# Editing a minibinder against a GNAT family acetyltransferase

The target was a GNAT family acetyltransferase from an unclassified Moritella.

Target sequence: MKLVIGNDPELIGKARKIRHSVFVTEQGIPSQLDSDGLDDGAYHALMTQGDDLVGTARLTLVSPTHATLARVSIMSDFRGQGLSTTLISSLVNKAKELNLNRIEIHAHKNLKHYYESLDFSYIKDAGSVAEHPLIEMHLKLNPE

Starting binder sequence: SEEEIEADFDRFNDKVGRAARRLLRRLRELMASGDDSDATRGEYDAIPTEFLRLRDAREARAAEFLRALKEERARQ

Computed backbone of the complex, before any changes:
């Protein structure tokens, strides 16, 4: 299992293939909703096993000290192995290297306990998408 | 029609996506410049607010788009 973080076009292309497979093909989300203009300016974590695409996540800086984390997706054959935690932890470590103070996510409400187990804290309700309620959660990286 | 619903969202999404890309590019330019003038500091303070405003607007519009598609398909 190999994990890389970067923003080169080939890496982004592979991340988009994973997101298309998971969000568009499997979940039936219109492809327009995945494309939000942020990919070229973000850090992407990409996990592969040999030639197989496994999973991805995205970290986007929105200030010198804050970022959003989004687009966490794992190919169905690789689920149930804690790989989303590996992807998220890799981007949390990247955020620490960049001296960020906070990571913000919008997650499905049913993932609240999962993200709390990764030290994210619930902040507020954040509306809904496709009738799934979303919540905003923050991870503080500098405890002082 | 579904085509009209999709075209309307595509115009909105392209506009917001370009705005978000410009904000991220500007943030990188400011971080690289090291300029700490009063005008630049004002921009640093405004960029996160505007970025989150664009994200929230896109999320709300995406929800409307999904509802409109569902209703149109039900009429067919």
């Amino acid at each position: 299992m190999k994990l890389v973080i970067g923003n080169d076009p080939e890496l982004i292309g592979k991340a988009r293939k994973i997101r298309h497979s998971v969000f568009v093909t499997e979940q039936g989300i219109p492809s327009q909703l995945d494309s939000d203009g942020l990919d070229d300016g973000a850090y992407h974590a990409l996990m592969t096993q040999g030639d197989d695409l496994v999973g991805t996540a995205r970290l986007t800086l929105v200030s010198p000290t804050h970022a959003t984390l989004a687009r966490v997706s794992i190919m169905s054959d690789f689920r149930g192995q804690g790989l989303s935690t590996t992807l998220i932890s890799s981007l949390v470590n990247k955020a620490k290297e960049l001296n960020l103070n906070r990571i913000e996510i919008h997650a499905h409400k049913n993932l609240k306990h999962y993200y709390e187990s990764l030290d994210f804290s619930y902040i507020k309700d954040a509306g809904s998408v496709a009738e799934h309620p979303l919540i905003e959660m923050h991870l503080k990286l500098n405890p002082e | 029609s579904e085509e009209e619903i999709e075209a309307d969202f595509d115009r909105f999404n392209d506009k917001v996506g370009r705005a978000a890309r410009r904000l991220l590019r500007r943030l990188r330019e400011l971080m690289a410049s090291g300029d700490d003038s009063d005008a630049t500091r004002g921009e640093y303070d405004a960029i996160p607010t505007e970025f989150l405003r664009l994200r929230d607007a896109r999320e709300a519009r995406a929800a409307e788009f999904l509802r409109a598609l569902k209703e149109e398909r039900a009429r067919q």

All structures and binding outcomes here were predicted by computation, and none was measured.

## Ala62Tyr

Ala62Tyr was predicted to be highly unfavorable relative to the starting design, which remained the incumbent, or best design so far. Ala62, on the binder's second helix, had rested against target Leu33. The candidate yielded no reliable model of the complex, perhaps because a phenol ring could not fit where a methyl group had sat.

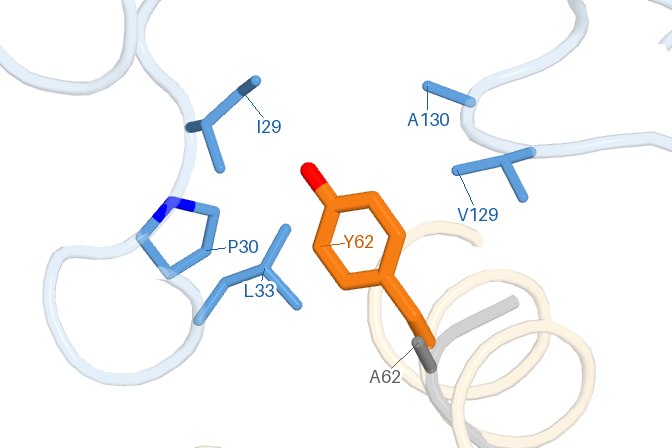
Ala62Tyr, with the old side chain gray, the new one orange, and target Ile29, Pro30, Leu33, Val129 and Ala130 blue. Throughout, dashed lines are the polar contacts of just the one model drawn; the description keeps to bonds found in a majority of the models.

## Arg21Tyr

Introducing Arg21Tyr into the first helix increased predicted affinity. Arginine had lain against target Gly37, whereas tyrosine reached Asp40 and Gly41 in the same loop. A flat ring may suit the backbone that glycine leaves exposed. This candidate became the incumbent.

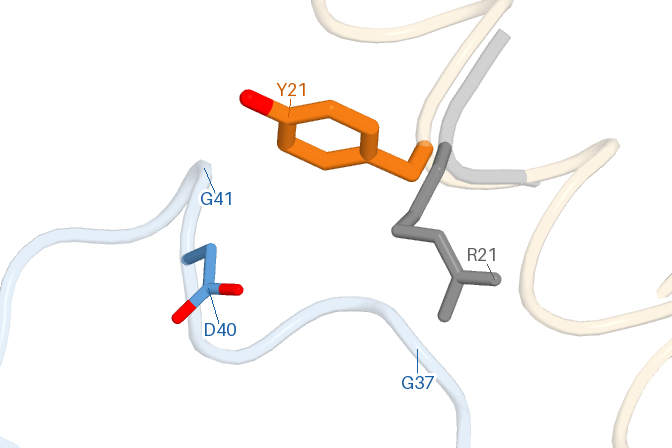
Arg21Tyr beside target Gly37, Asp40 and Gly41.

## Ala20Val and Leu27Ile

The candidate with Ala20Val and Leu27Ile was modelled to associate far less readily than the incumbent and was dropped. On the first helix, Val20 made fuller contact with target Leu38. However, Leu27 had spanned target Leu61 through Pro64, and isoleucine reached only Val62 and Ser63. Branching near the backbone may have fitted poorly at either position.

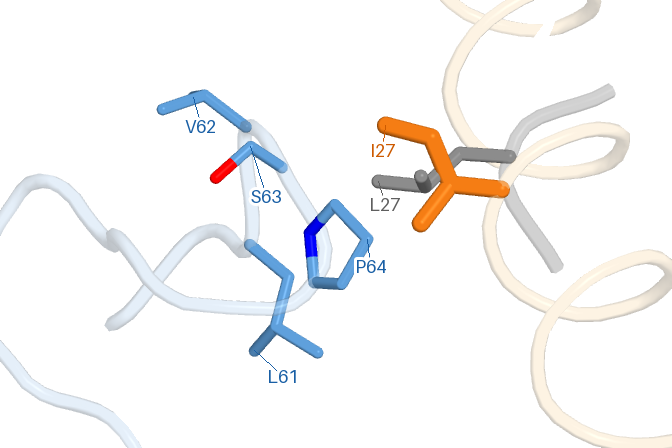
Leu27Ile with target Leu61, Val62, Ser63 and Pro64.

## Ala20Val and Leu24Phe

Ala20Val with Leu24Phe was expected to give much weaker binding, and neither edit was kept. Binder Val20 again met target Leu38. Binder Leu24 had touched target Leu38, Gly41 and Thr60, but phenylalanine retained only Gly41. Valine was common to this candidate and the previous one, yet was never tested alone.

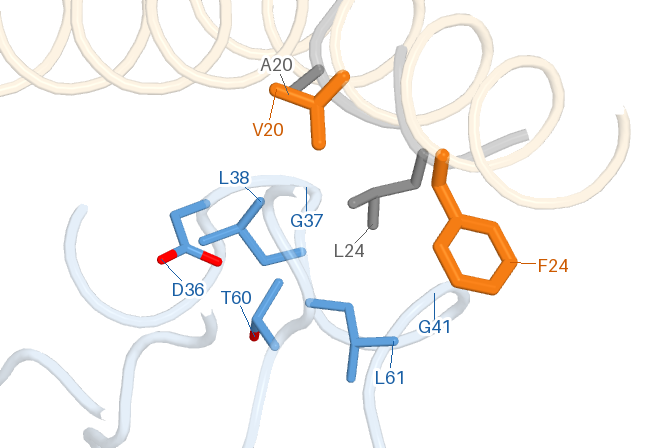
Ala20Val and Leu24Phe near target Leu38, Gly41 and Thr60.

## Gly17Ala

The sequence containing Gly17Ala was predicted to bind more loosely, so glycine stayed. This first-helix position had grazed target Asp36 and Gly37, and the added methyl group settled against Asp36. A nonpolar group may be a poor neighbor for that acidic residue, although the contacts gave no clear cause.

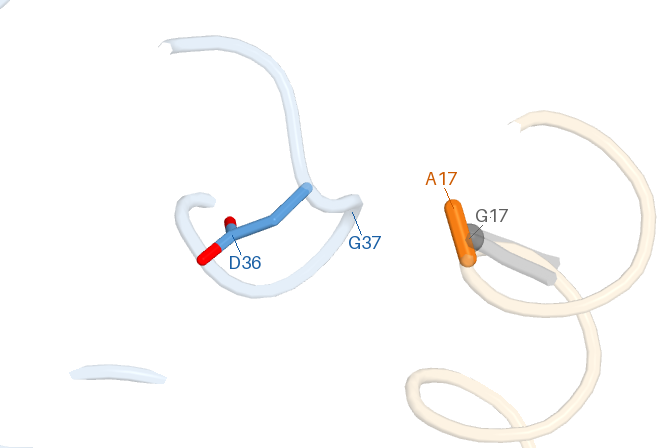
Gly17Ala opposite target Asp36 and Gly37.

## Phe9Tyr

With Phe9Tyr, the binder was computed to engage the target far less readily, and the edit was discarded. Both rings lay against target Gln32 and Leu33. Elsewhere, binder Arg55 lost its hydrogen bond to target His106, and binder Arg58 lost its bond to the target's Gln32 backbone and its packing against Leu33. Accommodating one hydroxyl on the first helix may thus have shifted the second.

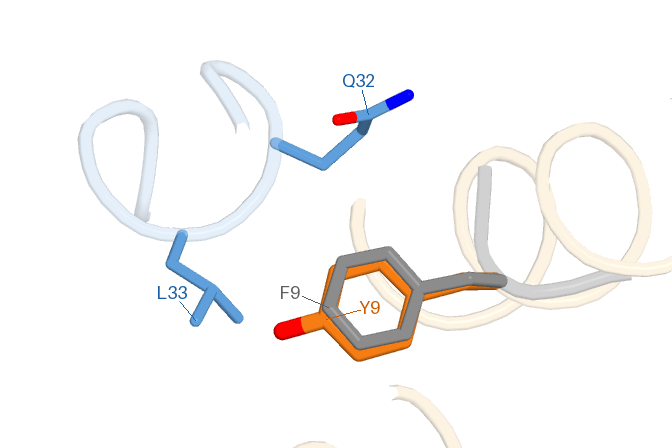
Phe9Tyr with target Gln32 and Leu33.

## Pro48Leu and Arg58Ile

Pro48Leu with Arg58Ile was strongly unfavorable in the prediction and left the incumbent standing. On the second helix, Pro48 had only brushed target Val62 and Ser63, while Arg58 had hydrogen-bonded to the backbone of target Gln32, Leu33 and Ser35. The candidate could not be placed with confidence. Isoleucine's side chain cannot donate such bonds, a plausible cause, though Leu48 may have contributed.

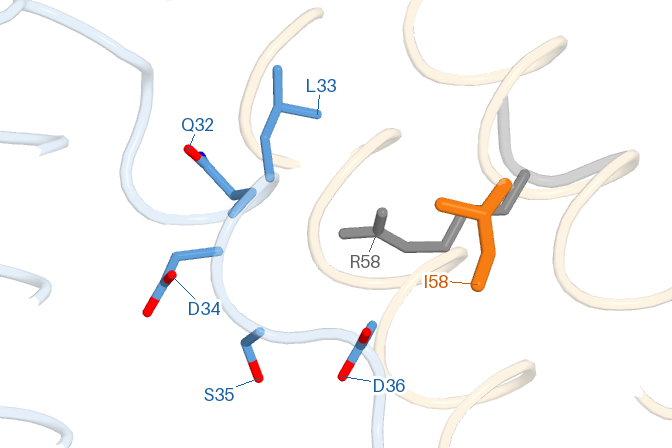
Arg58Ile overlaid on the incumbent's pose, with target Gln32 through Asp36.

## Tyr21Thr

Introducing Tyr21Thr left predicted affinity about unchanged, and tyrosine was retained. Threonine exchanged the ring's contacts with target Asp40 and Gly41 for a hydrogen bond to the Gly37 backbone. This loop could apparently be engaged about equally well by a ring or a small polar side chain.

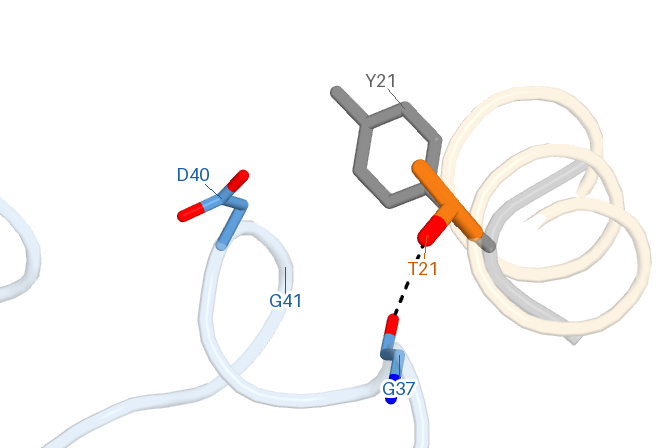
Tyr21Thr beside target Gly37, Asp40 and Gly41.

## Phe9Asp

The Phe9Asp candidate was modelled to associate much less readily and was set aside. No dependable binding arrangement emerged. Replacing the ring that covered target Gln32 and Leu33 with a short, charged side chain probably removed important hydrophobic packing.

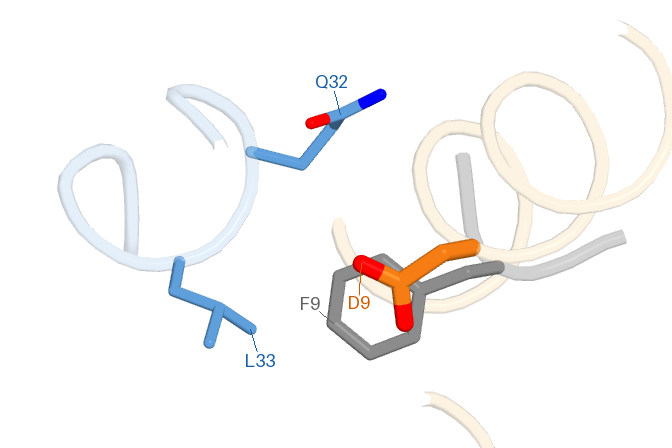
Phe9Asp overlaid on the incumbent's pose, with target Gln32 and Leu33.

## Tyr21Ala and Leu24Phe

Tyr21Ala with Leu24Phe was expected to bind far more weakly than the incumbent, which stayed. Binder Ala21 gave up target Asp40 and Gly41 and scarcely reached Gly37. Binder Phe24 touched target Gly41 and Leu61 but lost Leu38 and Thr60. Both Phe24 candidates had fared badly, suggesting a preference for leucine, although each carried a second edit.

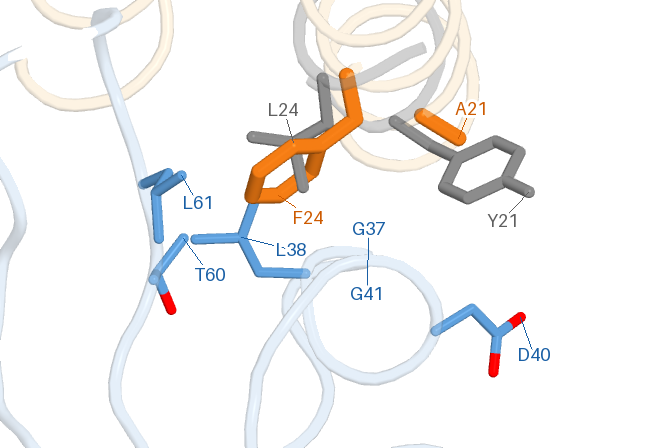
Tyr21Ala and Leu24Phe near target Gly37, Leu38, Asp40, Gly41, Thr60 and Leu61.

## Arg55Ile and Phe65Tyr

The sequence containing Arg55Ile and Phe65Tyr was predicted to bind much more loosely and was rejected. On the second helix, Arg55 had formed a salt bridge with target Glu104 and a hydrogen bond with His106, while Phe65 had covered target Pro30 and Leu33. The new complex could not be modelled reliably. The lost charge, the hydroxyl added at a nonpolar patch, or both could have been responsible.

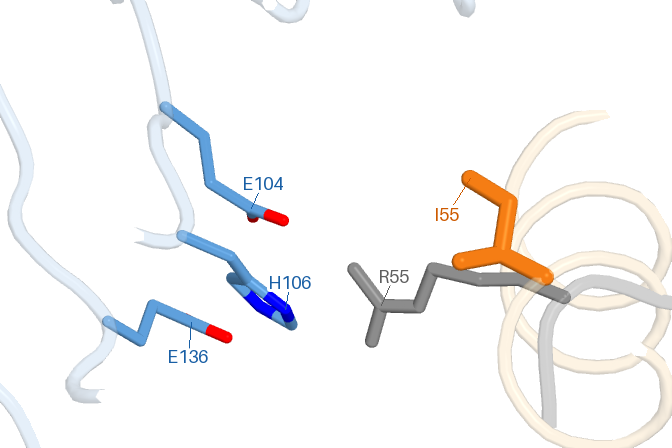
Arg55Ile overlaid on the incumbent's pose, with target Glu104, His106 and Glu136.

## Arg58Lys

With Arg58Lys, the binder was computed to bind far less readily, so arginine stayed. Lysine kept the hydrogen bond to the target's Ser35 backbone but lost those to Gln32 and Leu33, along with packing against Leu33 and Asp36. Charge alone seemed insufficient: arginine's broad guanidinium group can span backbone carbonyls that lysine's compact amine may not reach together.

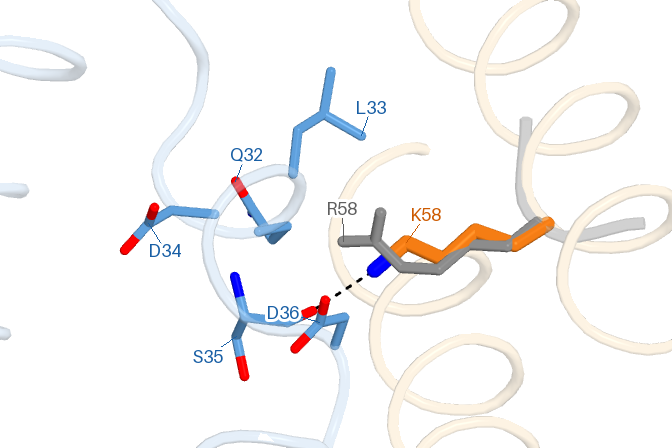
Arg58Lys with target Gln32 through Asp36.

## Ala62Pro

Ala62Pro was predicted to be very unfavorable and was not adopted. Alanine had lightly touched target Leu33 in the incumbent, and the candidate had no trustworthy placement. Proline lacks a backbone amide hydrogen and probably distorted the helix between binder Arg58 and Phe65.

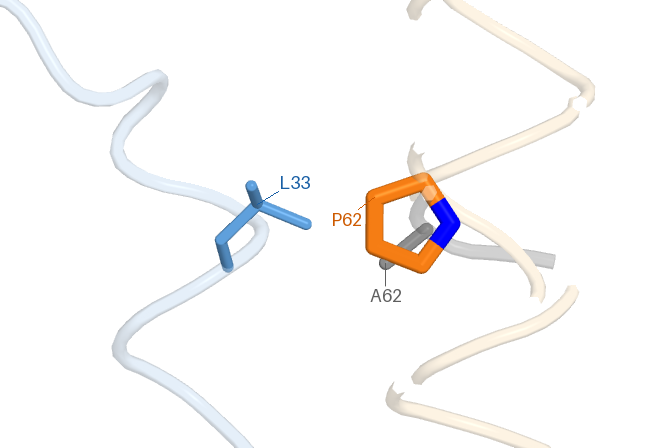
Ala62Pro overlaid on the incumbent's pose, with target Leu33.

## Thr40Val and Tyr44Glu

Introducing Thr40Val and Tyr44Glu into the second helix raised predicted affinity, and both were carried forward. Binder position 40 made no lasting target contact before or after, and position 44 kept its contact with target Pro64. Elsewhere, binder Leu24 moved from target Leu38, Gly41 and Thr60 to Val62, while binder Pro48 and Phe51 gained target Ser63 and Leu38, respectively. The binder may have settled differently, but neither edit could be credited alone.

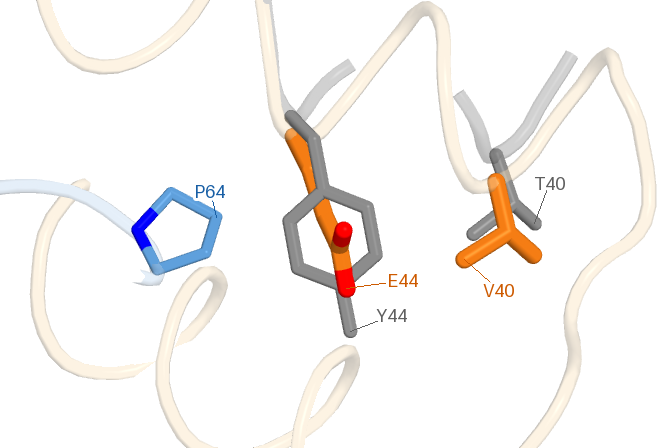
Thr40Val and Tyr44Glu with target Pro64.

## Pro48Glu

The Pro48Glu candidate was modelled to associate more readily and became the incumbent. Proline had rested on target Ser63. Glutamate lay along target Val62, Ser63 and His66, hydrogen-bonded to His66 and formed a salt bridge with Arg102. Binder Arg55 also gained a hydrogen bond and packing with target His106. The longer, acidic side chain apparently reached polar partners that proline had left unused.

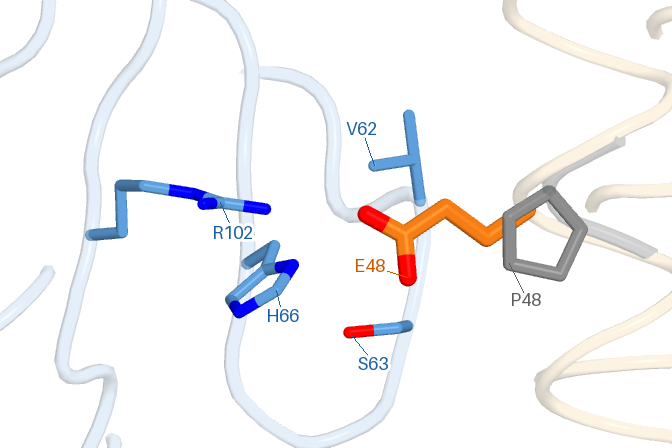
Pro48Glu with target Val62, Ser63, His66 and Arg102.

## Phe51Ile

Phe51Ile was expected to weaken binding and was dropped. From the second helix, phenylalanine had bridged target Leu38 and Val62, whereas isoleucine touched only Val62. The ring's reach seemed to matter as well as its hydrophobicity.

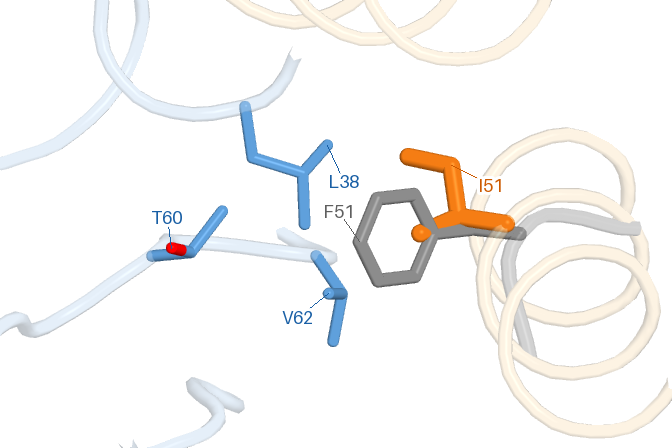
Phe51Ile near target Leu38, Thr60 and Val62.

## Asp10His and Glu48Ile

The sequence containing Asp10His and Glu48Ile was predicted to bind far more loosely and was discarded. No convincing complex was obtained. Binder Asp10 had only skimmed target Gln32, so losing Glu48's bonds to target His66 and Arg102 was the more obvious explanation. Earlier designs had been placed without those bonds, however, so Ile48 or His10 may also have been disruptive in itself.

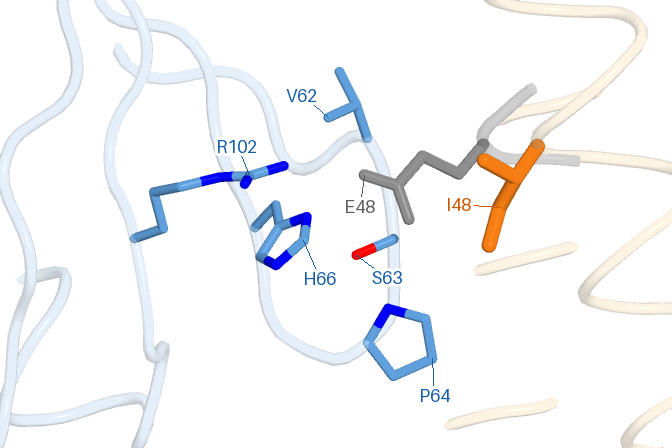
Glu48Ile overlaid on the incumbent's pose, with target Val62, Ser63, Pro64, His66 and Arg102.

## Phe51Tyr and Arg55Glu

With Phe51Tyr and Arg55Glu, the binder was computed to bind much less readily, and the incumbent stayed. Binder Tyr51 preserved the contacts with target Leu38 and Val62. Binder Glu55 lost arginine's salt bridges to target Glu104 and Glu136 and its hold on His106, and sat near the like-charged target Asp36. Binder Tyr21, Leu24 and Arg58 also lost contacts. Charge reversal was the likelier cause, though it was not isolated.

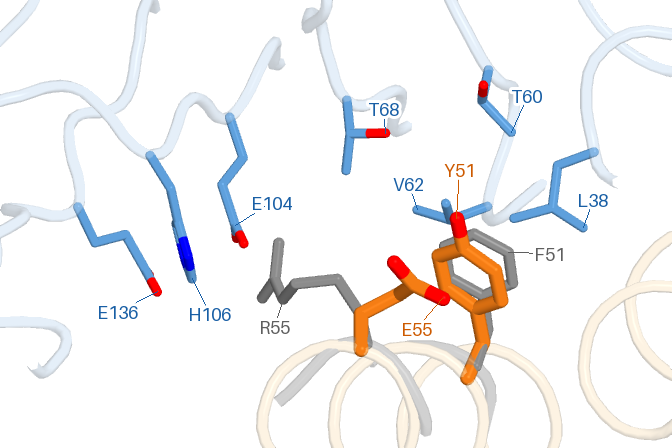
Phe51Tyr and Arg55Glu with target Leu38, Val62, Glu104, His106 and Glu136.

## Gly17Met and Asp56Val

Gly17Met with Asp56Val was predicted to be unfavorable, and neither was kept. Binder Met17 spread over target Ser35, Asp36 and Gly37, while position 56 lost a marginal contact with target His106. Other contacts shifted both ways, and the losses included binder Arg55's hydrogen bond to target His106. As with Gly17Ala, a side chain at position 17 may have crowded the loop, though Val56 could have contributed.

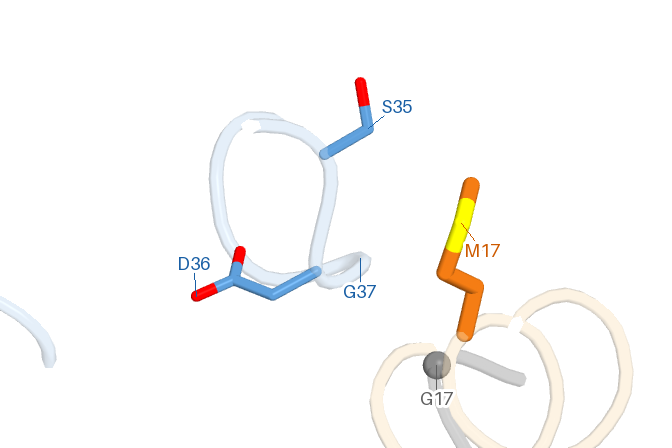
Gly17Met opposite target Ser35, Asp36 and Gly37.

## Arg21Tyr, Thr40Val, Tyr44Glu and Pro48Glu together

The best design carried these four edits. It was predicted to bind far better than the starting design, through a confidently modelled interface.

Final binder sequence: SEEEIEADFDRFNDKVGRAAYRLLRRLRELMASGDDSDAVRGEEDAIETEFLRLRDAREARAAEFLRALKEERARQ

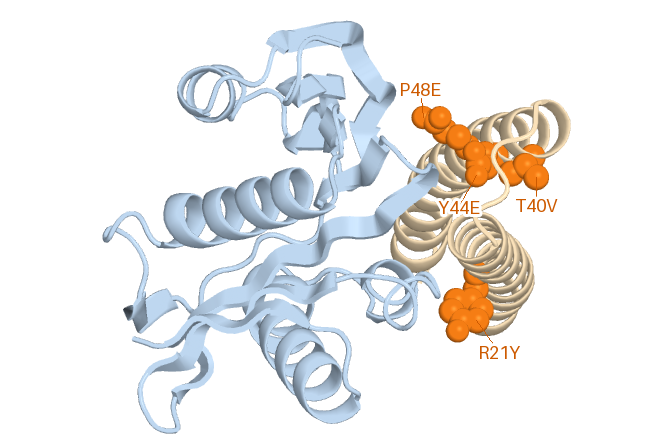
The final complex, with the target pale blue, the binder pale orange, and side chains differing from the start as orange spheres.

The predictions favored three polar anchors on the binder: glutamate at 48 for target His66 and Arg102, arginine at 55 for target Glu104, His106 and Glu136, and arginine at 58 for the backbone of target Gln32, Leu33 and Ser35.

They also favored closely fitted nonpolar groups. Binder Phe9, Ala62, Phe65 and Leu66 surrounded target Leu33, binder Phe51 bridged target Leu38 and Val62, and binder Leu24 and Leu27 lined the target from Thr60 to Pro64. Binder position 21 accepted tyrosine or threonine, while Val40 and Glu44 were supported only as a pair.

In the binder, the predictions argued against replacing Gly17 with alanine, adding polarity at 9, shrinking 51, using lysine at 58, and putting tyrosine or proline at 62. On the weaker evidence of paired edits, they also disfavored Met17, Val20, Phe24, Ile27, large nonpolar residues at 48 and loss of the positive charge at 55.